The target is a TF-B3 domain-containing protein from Acereae.

Target sequence: METIFSKQLSDTDVNQRLAIPSEKLDQIAPLSLGQEKRIAVIDDNEHPWNFRLSTRNEGNYLKPVISGKEWRQFVKERGLHKGHKITFYRETIENNEVRFRIGIELVEFVLFGAPMRPAA

Starting nanobody sequence: QVQLQESGGGLVMTGGSLRLSCAVSGRTSSVDAVAWFRQAPGKEREFVSGMNWLLDTTYSADSVKDRFTISRDKTKNTVYLQMNSLKPEDTAVYYCAASDVFTPYVSPRESAYDYWGQGTQVTVSS

The predicted pose of the binder on its target:
């Protein structure tokens, strides 16, 4: 498996649309300005998603995003919040078939080497 | 909302040629890939050849890659399968299939294609 990009999620990523690093877009799909495609992505529970990948309609920069109902459902089902980390992967399997995968890592806040939690 | 209609099947002698056509209609702007599959009597349906519309790339099964060529006419939304040097083992119902989900590769898997035509019979006689 080959990493395309990783990022910590912003409020906009969680609540509206996931911003994709523009320099990584061609590793996913070579979109032009104003294009959109459904892309097949498998999560770390082996659940398949068809995310909407799009670029903006006009301007000098593509500003690619993943958005739409399936992105919002993924965020909801996985309980994603600001600060969680996602990683987008490219997987090559037999016969040079290529698949996209998305992984999730929780960022745990620690204070001086210990997890913060209430006294029990 | 993508419809596919195959044509061009028929009876041909061993060593002959046929060209199959697949007319793609409906929401043709959403189509990302078109492929040909075939099913011989008593056998499972198998991938023959396919093409990716965004990348303009093609992929064919090893058994046909030297004899079959997939192409398209963008002005008519039609995909062709040129079949040369036909053999009796090429006898099958040939199906056109389409996907509206982008992958960076032409998938040989049936599950990658959600839209299917009704098929056209190709019979290769000795």
């Amino acid at each position: 498996m080959e990493t395309i990009f990783s990022k910590q999620l912003s409020d906009t990523d969680v609540n509206q649309r996931l911003a994709i690093p523009s320099e990584k877009l061609d590793q996913i799909a070579p979109l032009s300005l104003g294009q959109e495609k459904r892309i097949a992505v498998i999560d770390d529970n082996e659940h398949p998603w068809n995310f909407r990948l799009s670029t903006r309609n006009e301007g000098n920069y593509l500003k690619p995003v993943i958005s739409g109902k399936e992105w919002r459902q993924f965020v909801k089902e996985r309980g994603l919040h600001k600060g969680h980390k996602i990683t987008f992967y490219r997987e090559t399997i037999e016969n040079n078939e290529v698949r996209f995968r998305i992984g999730i890592e929780l960022v745990e806040f620690v204070l001086f080497g210990a997890p913060m939690r209430p006294a029990a | 909302q993508v419809q596919l209609q195959e044509s061009g099947g028929g009876l041909v002698m061993t060593g002959g040629s046929l060209r199959l056509s697949c007319a793609v209609s409906g929401r043709t702007s959403s189509v990302d890939a078109v492929a040909w599959f075939r099913q011989a009597p008593g056998k499972e349906r198998e991938f023959v050849s396919g093409m990716n519309w965004l990348l303009d790339t093609t992929y064919s099964a090893d058994s046909v890659k030297d004899r079959f060529t997939i192409s398209r006419d963008k002005t008519k939304n039609t995909v062709y399968l040129q079949m040369n040097s036909l053999k009796p083992e090429d006898t099958a119902v040939y199906y056109c299939a389409a996907s509206d989900v982008f992958t960076p590769y032409v998938s040989p898997r049936e599950s990658a294609y959600d839209y299917w035509g009704q098929g056209t019979q190709v019979t290769v006689s000795s």

All structures and outcomes here are computed predictions, not measurements.

The first variant is F102Y+P104M, in the binder's CDR3 loop (numbering is sequential along each chain). Phe102 lies against target Ala29 and Ile39 and shares a backbone hydrogen bond with Arg38, while Pro104 rests on target Val98 and Phe100. Predicted affinity falls, and the starting design stays. The variant has no reliable placement on the target, and neither swap can be blamed alone.

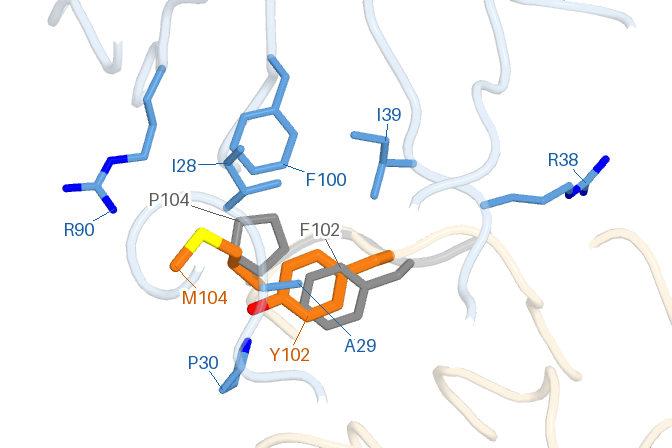
F102Y+P104M near target Ala29, Ile39 and Phe100, with old side chains gray, new ones orange and target residues blue. These views use one predicted model apiece and draw its polar contacts as dashes; the text counts only contacts that most of the models share.

In V101W+R109K, the original valine touches target Arg38, Ile39, Ala40 and Asn50, and the arginine forms a salt bridge with target Glu97. This variant is less likely to bind, by the model, and is dropped. Its position is uncertain, but tryptophan may be too large for the valine's site.

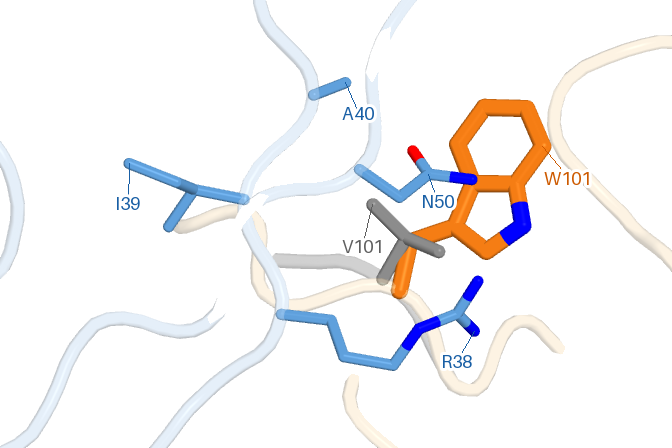
V101W overlaid on the earlier pose, with target Arg38, Ile39, Ala40 and Asn50.

T103R+A112D changes two CDR3 residues that have no steady contact with the target. The modelled interface improves greatly, making this the best design so far. Arg103 now lies against target Ala40, while Asp112 gains no partner. The long arginine side chain plausibly adds packing, although the swaps are not tested separately.

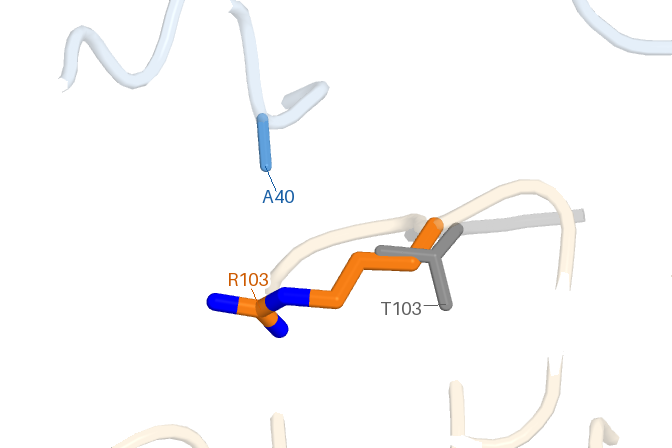
T103R beside target Ala40.

On that background comes S29N+L54R. Binder Ser29, in CDR1, grazes target Lys37, and Leu54, in CDR2, sits on target Pro30. The pair is expected to reduce affinity and is discarded. Asn29 makes no lasting contact, and Arg54 approaches target Lys37. Repulsion between these positive charges may outweigh a new contact between binder Phe102 and target Pro30.

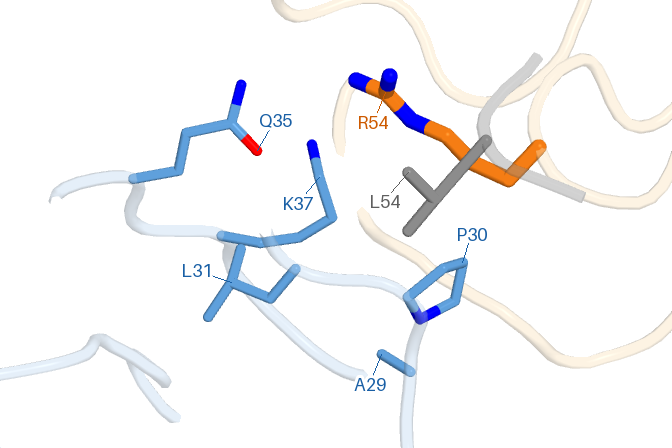
L54R near target Pro30 and Lys37.

D100Y+R109L replaces two CDR3 residues that form salt bridges, Asp100 with target Arg38 and Arg109 with target Glu97. Predicted affinity falls sharply. No dependable complex emerges, probably because neutral side chains cannot replace the charge pairs, though their separate values are unknown.

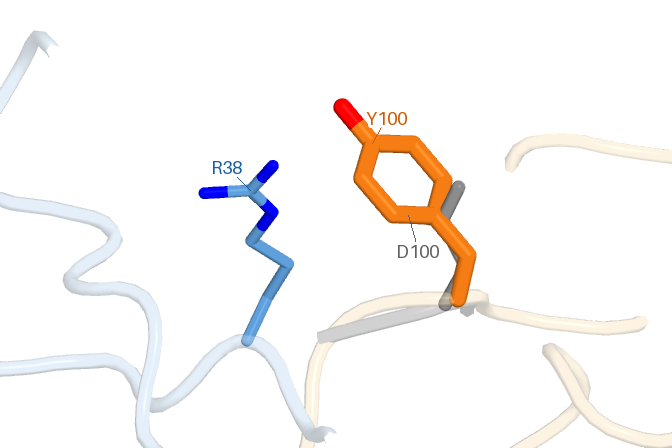
D100Y beside target Arg38.

D32I+P104R alters the CDR1 aspartate paired with target Lys37 and the proline resting on target Val98 and Phe100. The combination is predicted to be severely damaging. The model cannot place this binder confidently; a long, charged arginine may suit the proline's nonpolar site poorly.

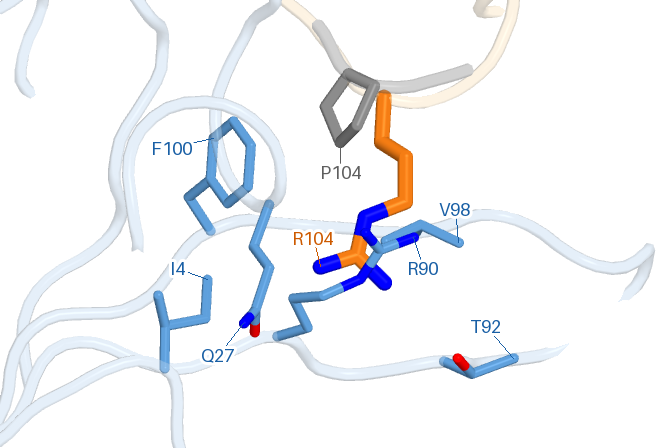
P104R overlaid on the earlier pose, near target Arg90, Val98 and Phe100.

P104F changes only that proline, setting an aromatic ring in its place by target Val98 and Phe100. The variant is far less likely to bind, by the model, and has no convincing bound arrangement. Hydrophobicity alone seems insufficient here, and proline's compact shape or constrained backbone probably matters.

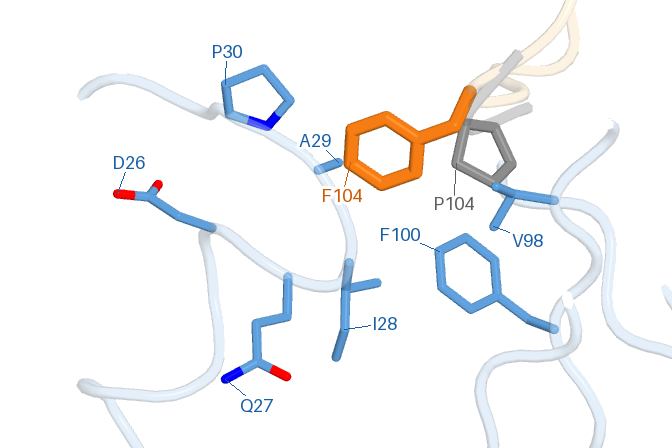
P104F near target Ile28, Val98 and Phe100.

In L54R+L55Y, both original CDR2 leucines touch target Pro30. The modelled interface deteriorates badly, leaving the binder's placement unresolved. Arginine may again be repelled by target Lys37, and the bulkier tyrosine may add a penalty of its own.

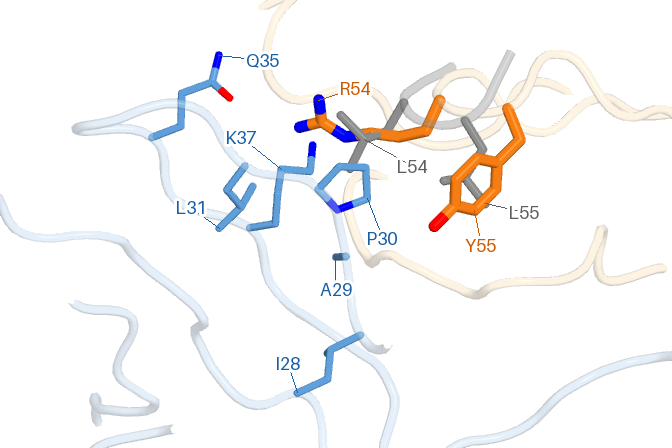
L54R+L55Y around target Pro30 and Lys37.

The best design so far is still T103R+A112D, and R103K swaps its arginine on target Ala40 for lysine. Predicted affinity falls, so arginine stays. Lys103 also touches Ala40, which suggests that positive charge is not enough and that arginine's reach or flat guanidinium group contributes.

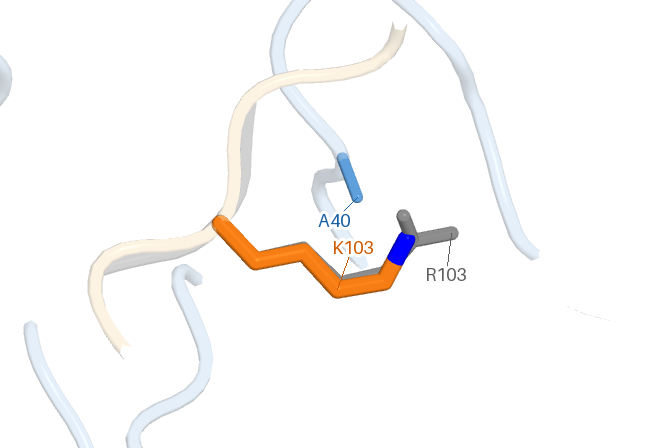
R103K beside target Ala40.

F102Y is next tried alone. In the current design, Phe102 contacts target Ala29, Ile39 and Phe100, and its backbone hydrogen-bonds to those of Arg38 and Ala40. The swap is predicted to be tolerated, with no clear gain, and is not kept. Tyrosine preserves these contacts and adds a hydrogen bond to the backbone of target Ile28, which may only repay the cost of stripping water from its hydroxyl. This points to P104M as the likelier problem in the first variant.

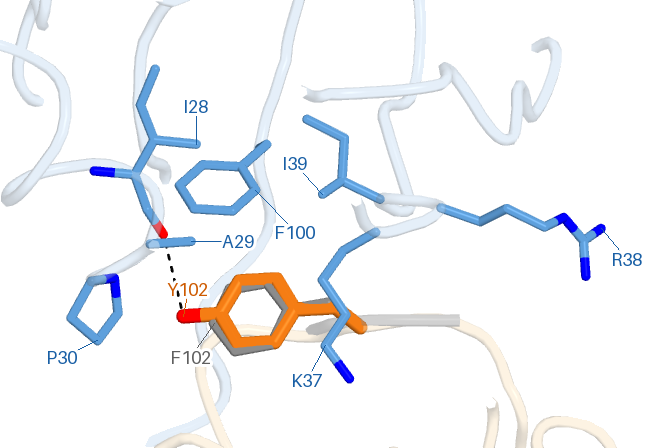
F102Y among target Ile28, Ala29, Ile39 and Phe100.

D32A+L54I removes the acid paired with target Lys37 and reshapes the leucine on target Pro30. Predicted affinity is essentially unchanged, and the pair is not adopted. Ala32 loses touch with the target, while Ile54 contacts both Pro30 and Lys37. Either the salt bridge is dispensable or the new packing offsets its loss.

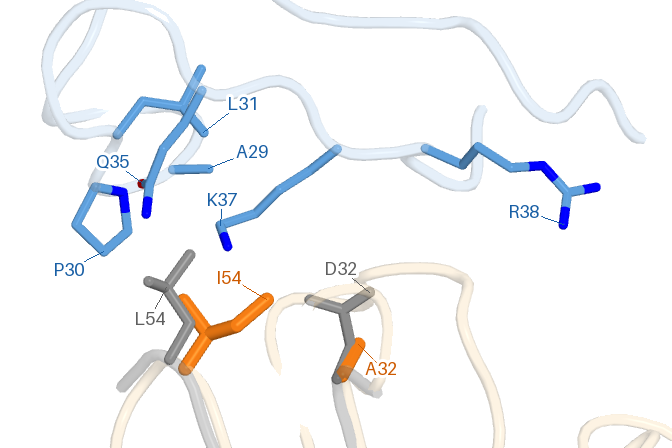
D32A+L54I near target Pro30, Lys37 and Arg38.

W53F shrinks a CDR2 aromatic residue that has no stable target contact. The swap is predicted to be advantageous and is carried forward. Phe53 has no steady partner either, so the contacts do not explain the gain.

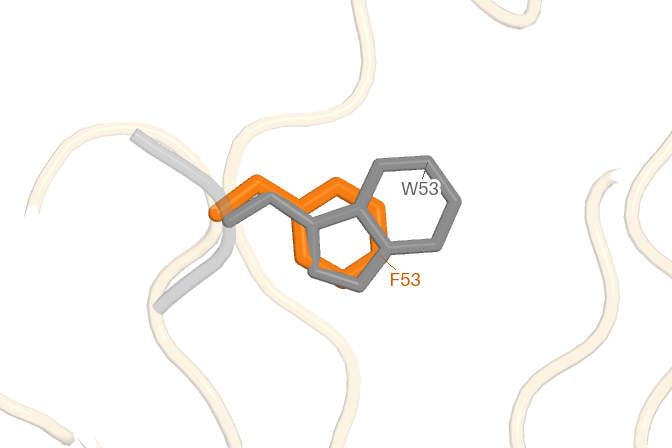
W53F, with no target residue close enough to draw.

D32E lengthens the acid that lies against target Lys37 and forms a salt bridge with it. Predicted affinity rises, and the swap joins the best design so far. Glu32 keeps both interactions, while binder Leu54 gains contact with Lys37 and binder Leu55 leaves target Pro30. The extra methylene may let the neighboring loops settle more favorably.

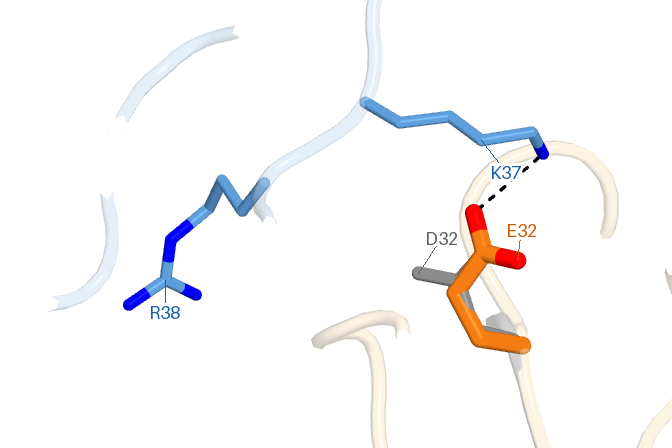
D32E beside target Lys37 and Arg38.

L54I, now alone, changes a leucine that touches target Ala29, Pro30 and Lys37. The modelled interface deteriorates, and leucine is retained. Ile54 reaches only Pro30. With Phe53 and Glu32 in the binder, branching nearer the backbone seems to cover this patch less well.

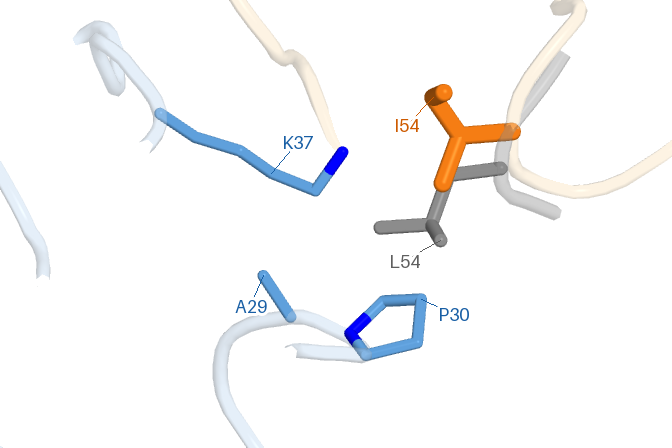
L54I by target Ala29, Pro30 and Lys37.

D114E lengthens a CDR3 acid that has no regular partner on the target. The variant is about as likely to bind, by the model, and is set aside. Glu114 likewise makes no steady contact, consistent with the lack of effect.

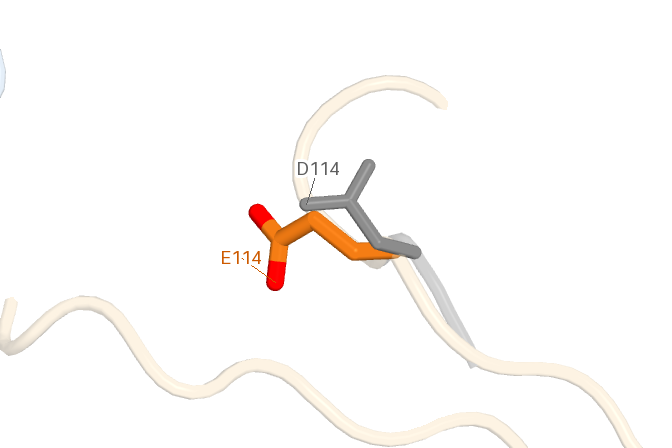
D114E, with no target residue within drawing range.

Y59A+V106P changes one residue in CDR2 and one in CDR3, neither in steady contact with the target. The pair is expected to enhance affinity, and both swaps are kept. Neither new residue engages the target, but binder Tyr105 gains a hydrogen bond to the backbone of target Asn95 and contact with Asn96, and binder Pro108 meets target Glu97. Pro106 may hold the loop in a favorable shape, though Ala59 could also contribute.

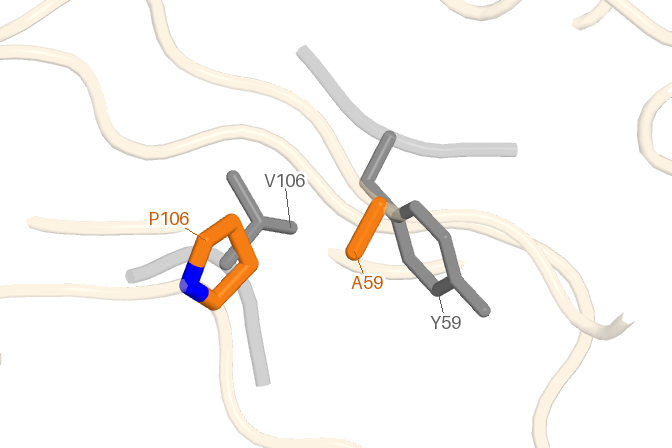
Y59A+V106P, with no target residue near enough to show.

P104L replaces the proline now nestled against target Val98, Arg99 and Phe100. Predicted affinity falls steeply, and proline stays. Leucine keeps Val98 and Phe100 but trades Arg99 for target Arg90, while binder Pro108 loses target Glu97. Removing the proline probably disturbs the surrounding loop.

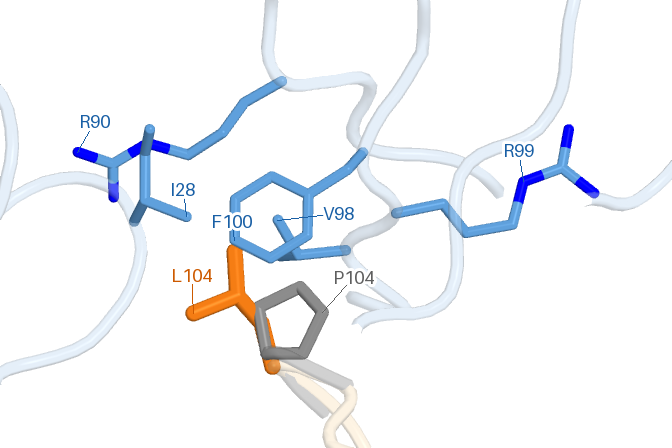
P104L among target Arg90, Val98, Arg99 and Phe100.

S107L enlarges a CDR3 serine that only brushes target Glu97. The swap is predicted to be highly damaging and is rejected. Leu107 presses against Glu97, and binder Tyr105 loses its hydrogen bond to target Asn95. A bulky nonpolar group beside the acid may displace the loop.

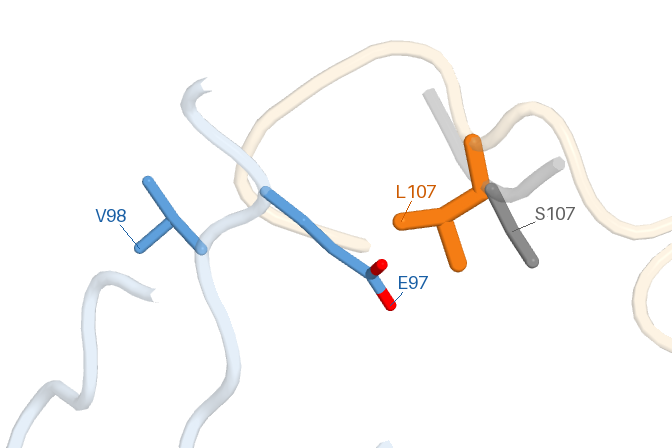
S107L beside target Glu97 and Val98.

The best design overall carries D32E+W53F+Y59A+T103R+V106P+A112D. Its interface is confidently modelled, and its predicted affinity is far above that of the starting nanobody.

Final sequence: QVQLQESGGGLVMTGGSLRLSCAVSGRTSSVEAVAWFRQAPGKEREFVSGMNFLLDTTASADSVKDRFTISRDKTKNTVYLQMNSLKPEDTAVYYCAASDVFRPYPSPRESDYDYWGQGTQVTVSS

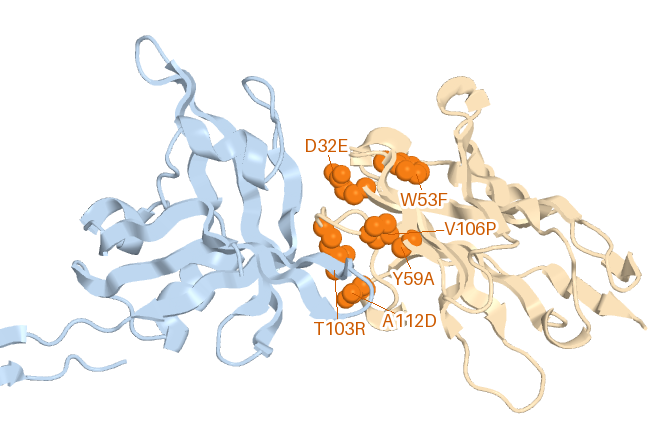
The final complex, with the target pale blue, the binder pale orange and side chains that differ from the start as orange spheres.

The predictions favor a binder whose CDR3 lies along the target's strands. Compact Val101 and an aromatic residue at 102, either phenylalanine or tyrosine, cover the area around target Ile39, with backbone hydrogen bonds from 102 to target Arg38 and Ala40. Arginine is preferred to lysine at binder position 103, and proline to every alternative tried at 104. Binder Tyr105 and Pro108 engage the target stretch from Asn95 to Val98, more fully when Pro106 and Ala59 are present together.

Around this core, the favored charges are complementary: binder Glu32 to target Lys37, binder Asp100 to target Arg38, and binder Arg109 to target Glu97. In CDR2, leucine at 54 suits the patch around target Pro30, and phenylalanine is preferred to tryptophan at 53. The predictions argue most clearly against replacing Pro104 or putting leucine at 107. On the weaker evidence of paired swaps, they also disfavor arginine at 54, tryptophan at 101 and removing both CDR3 salt bridges.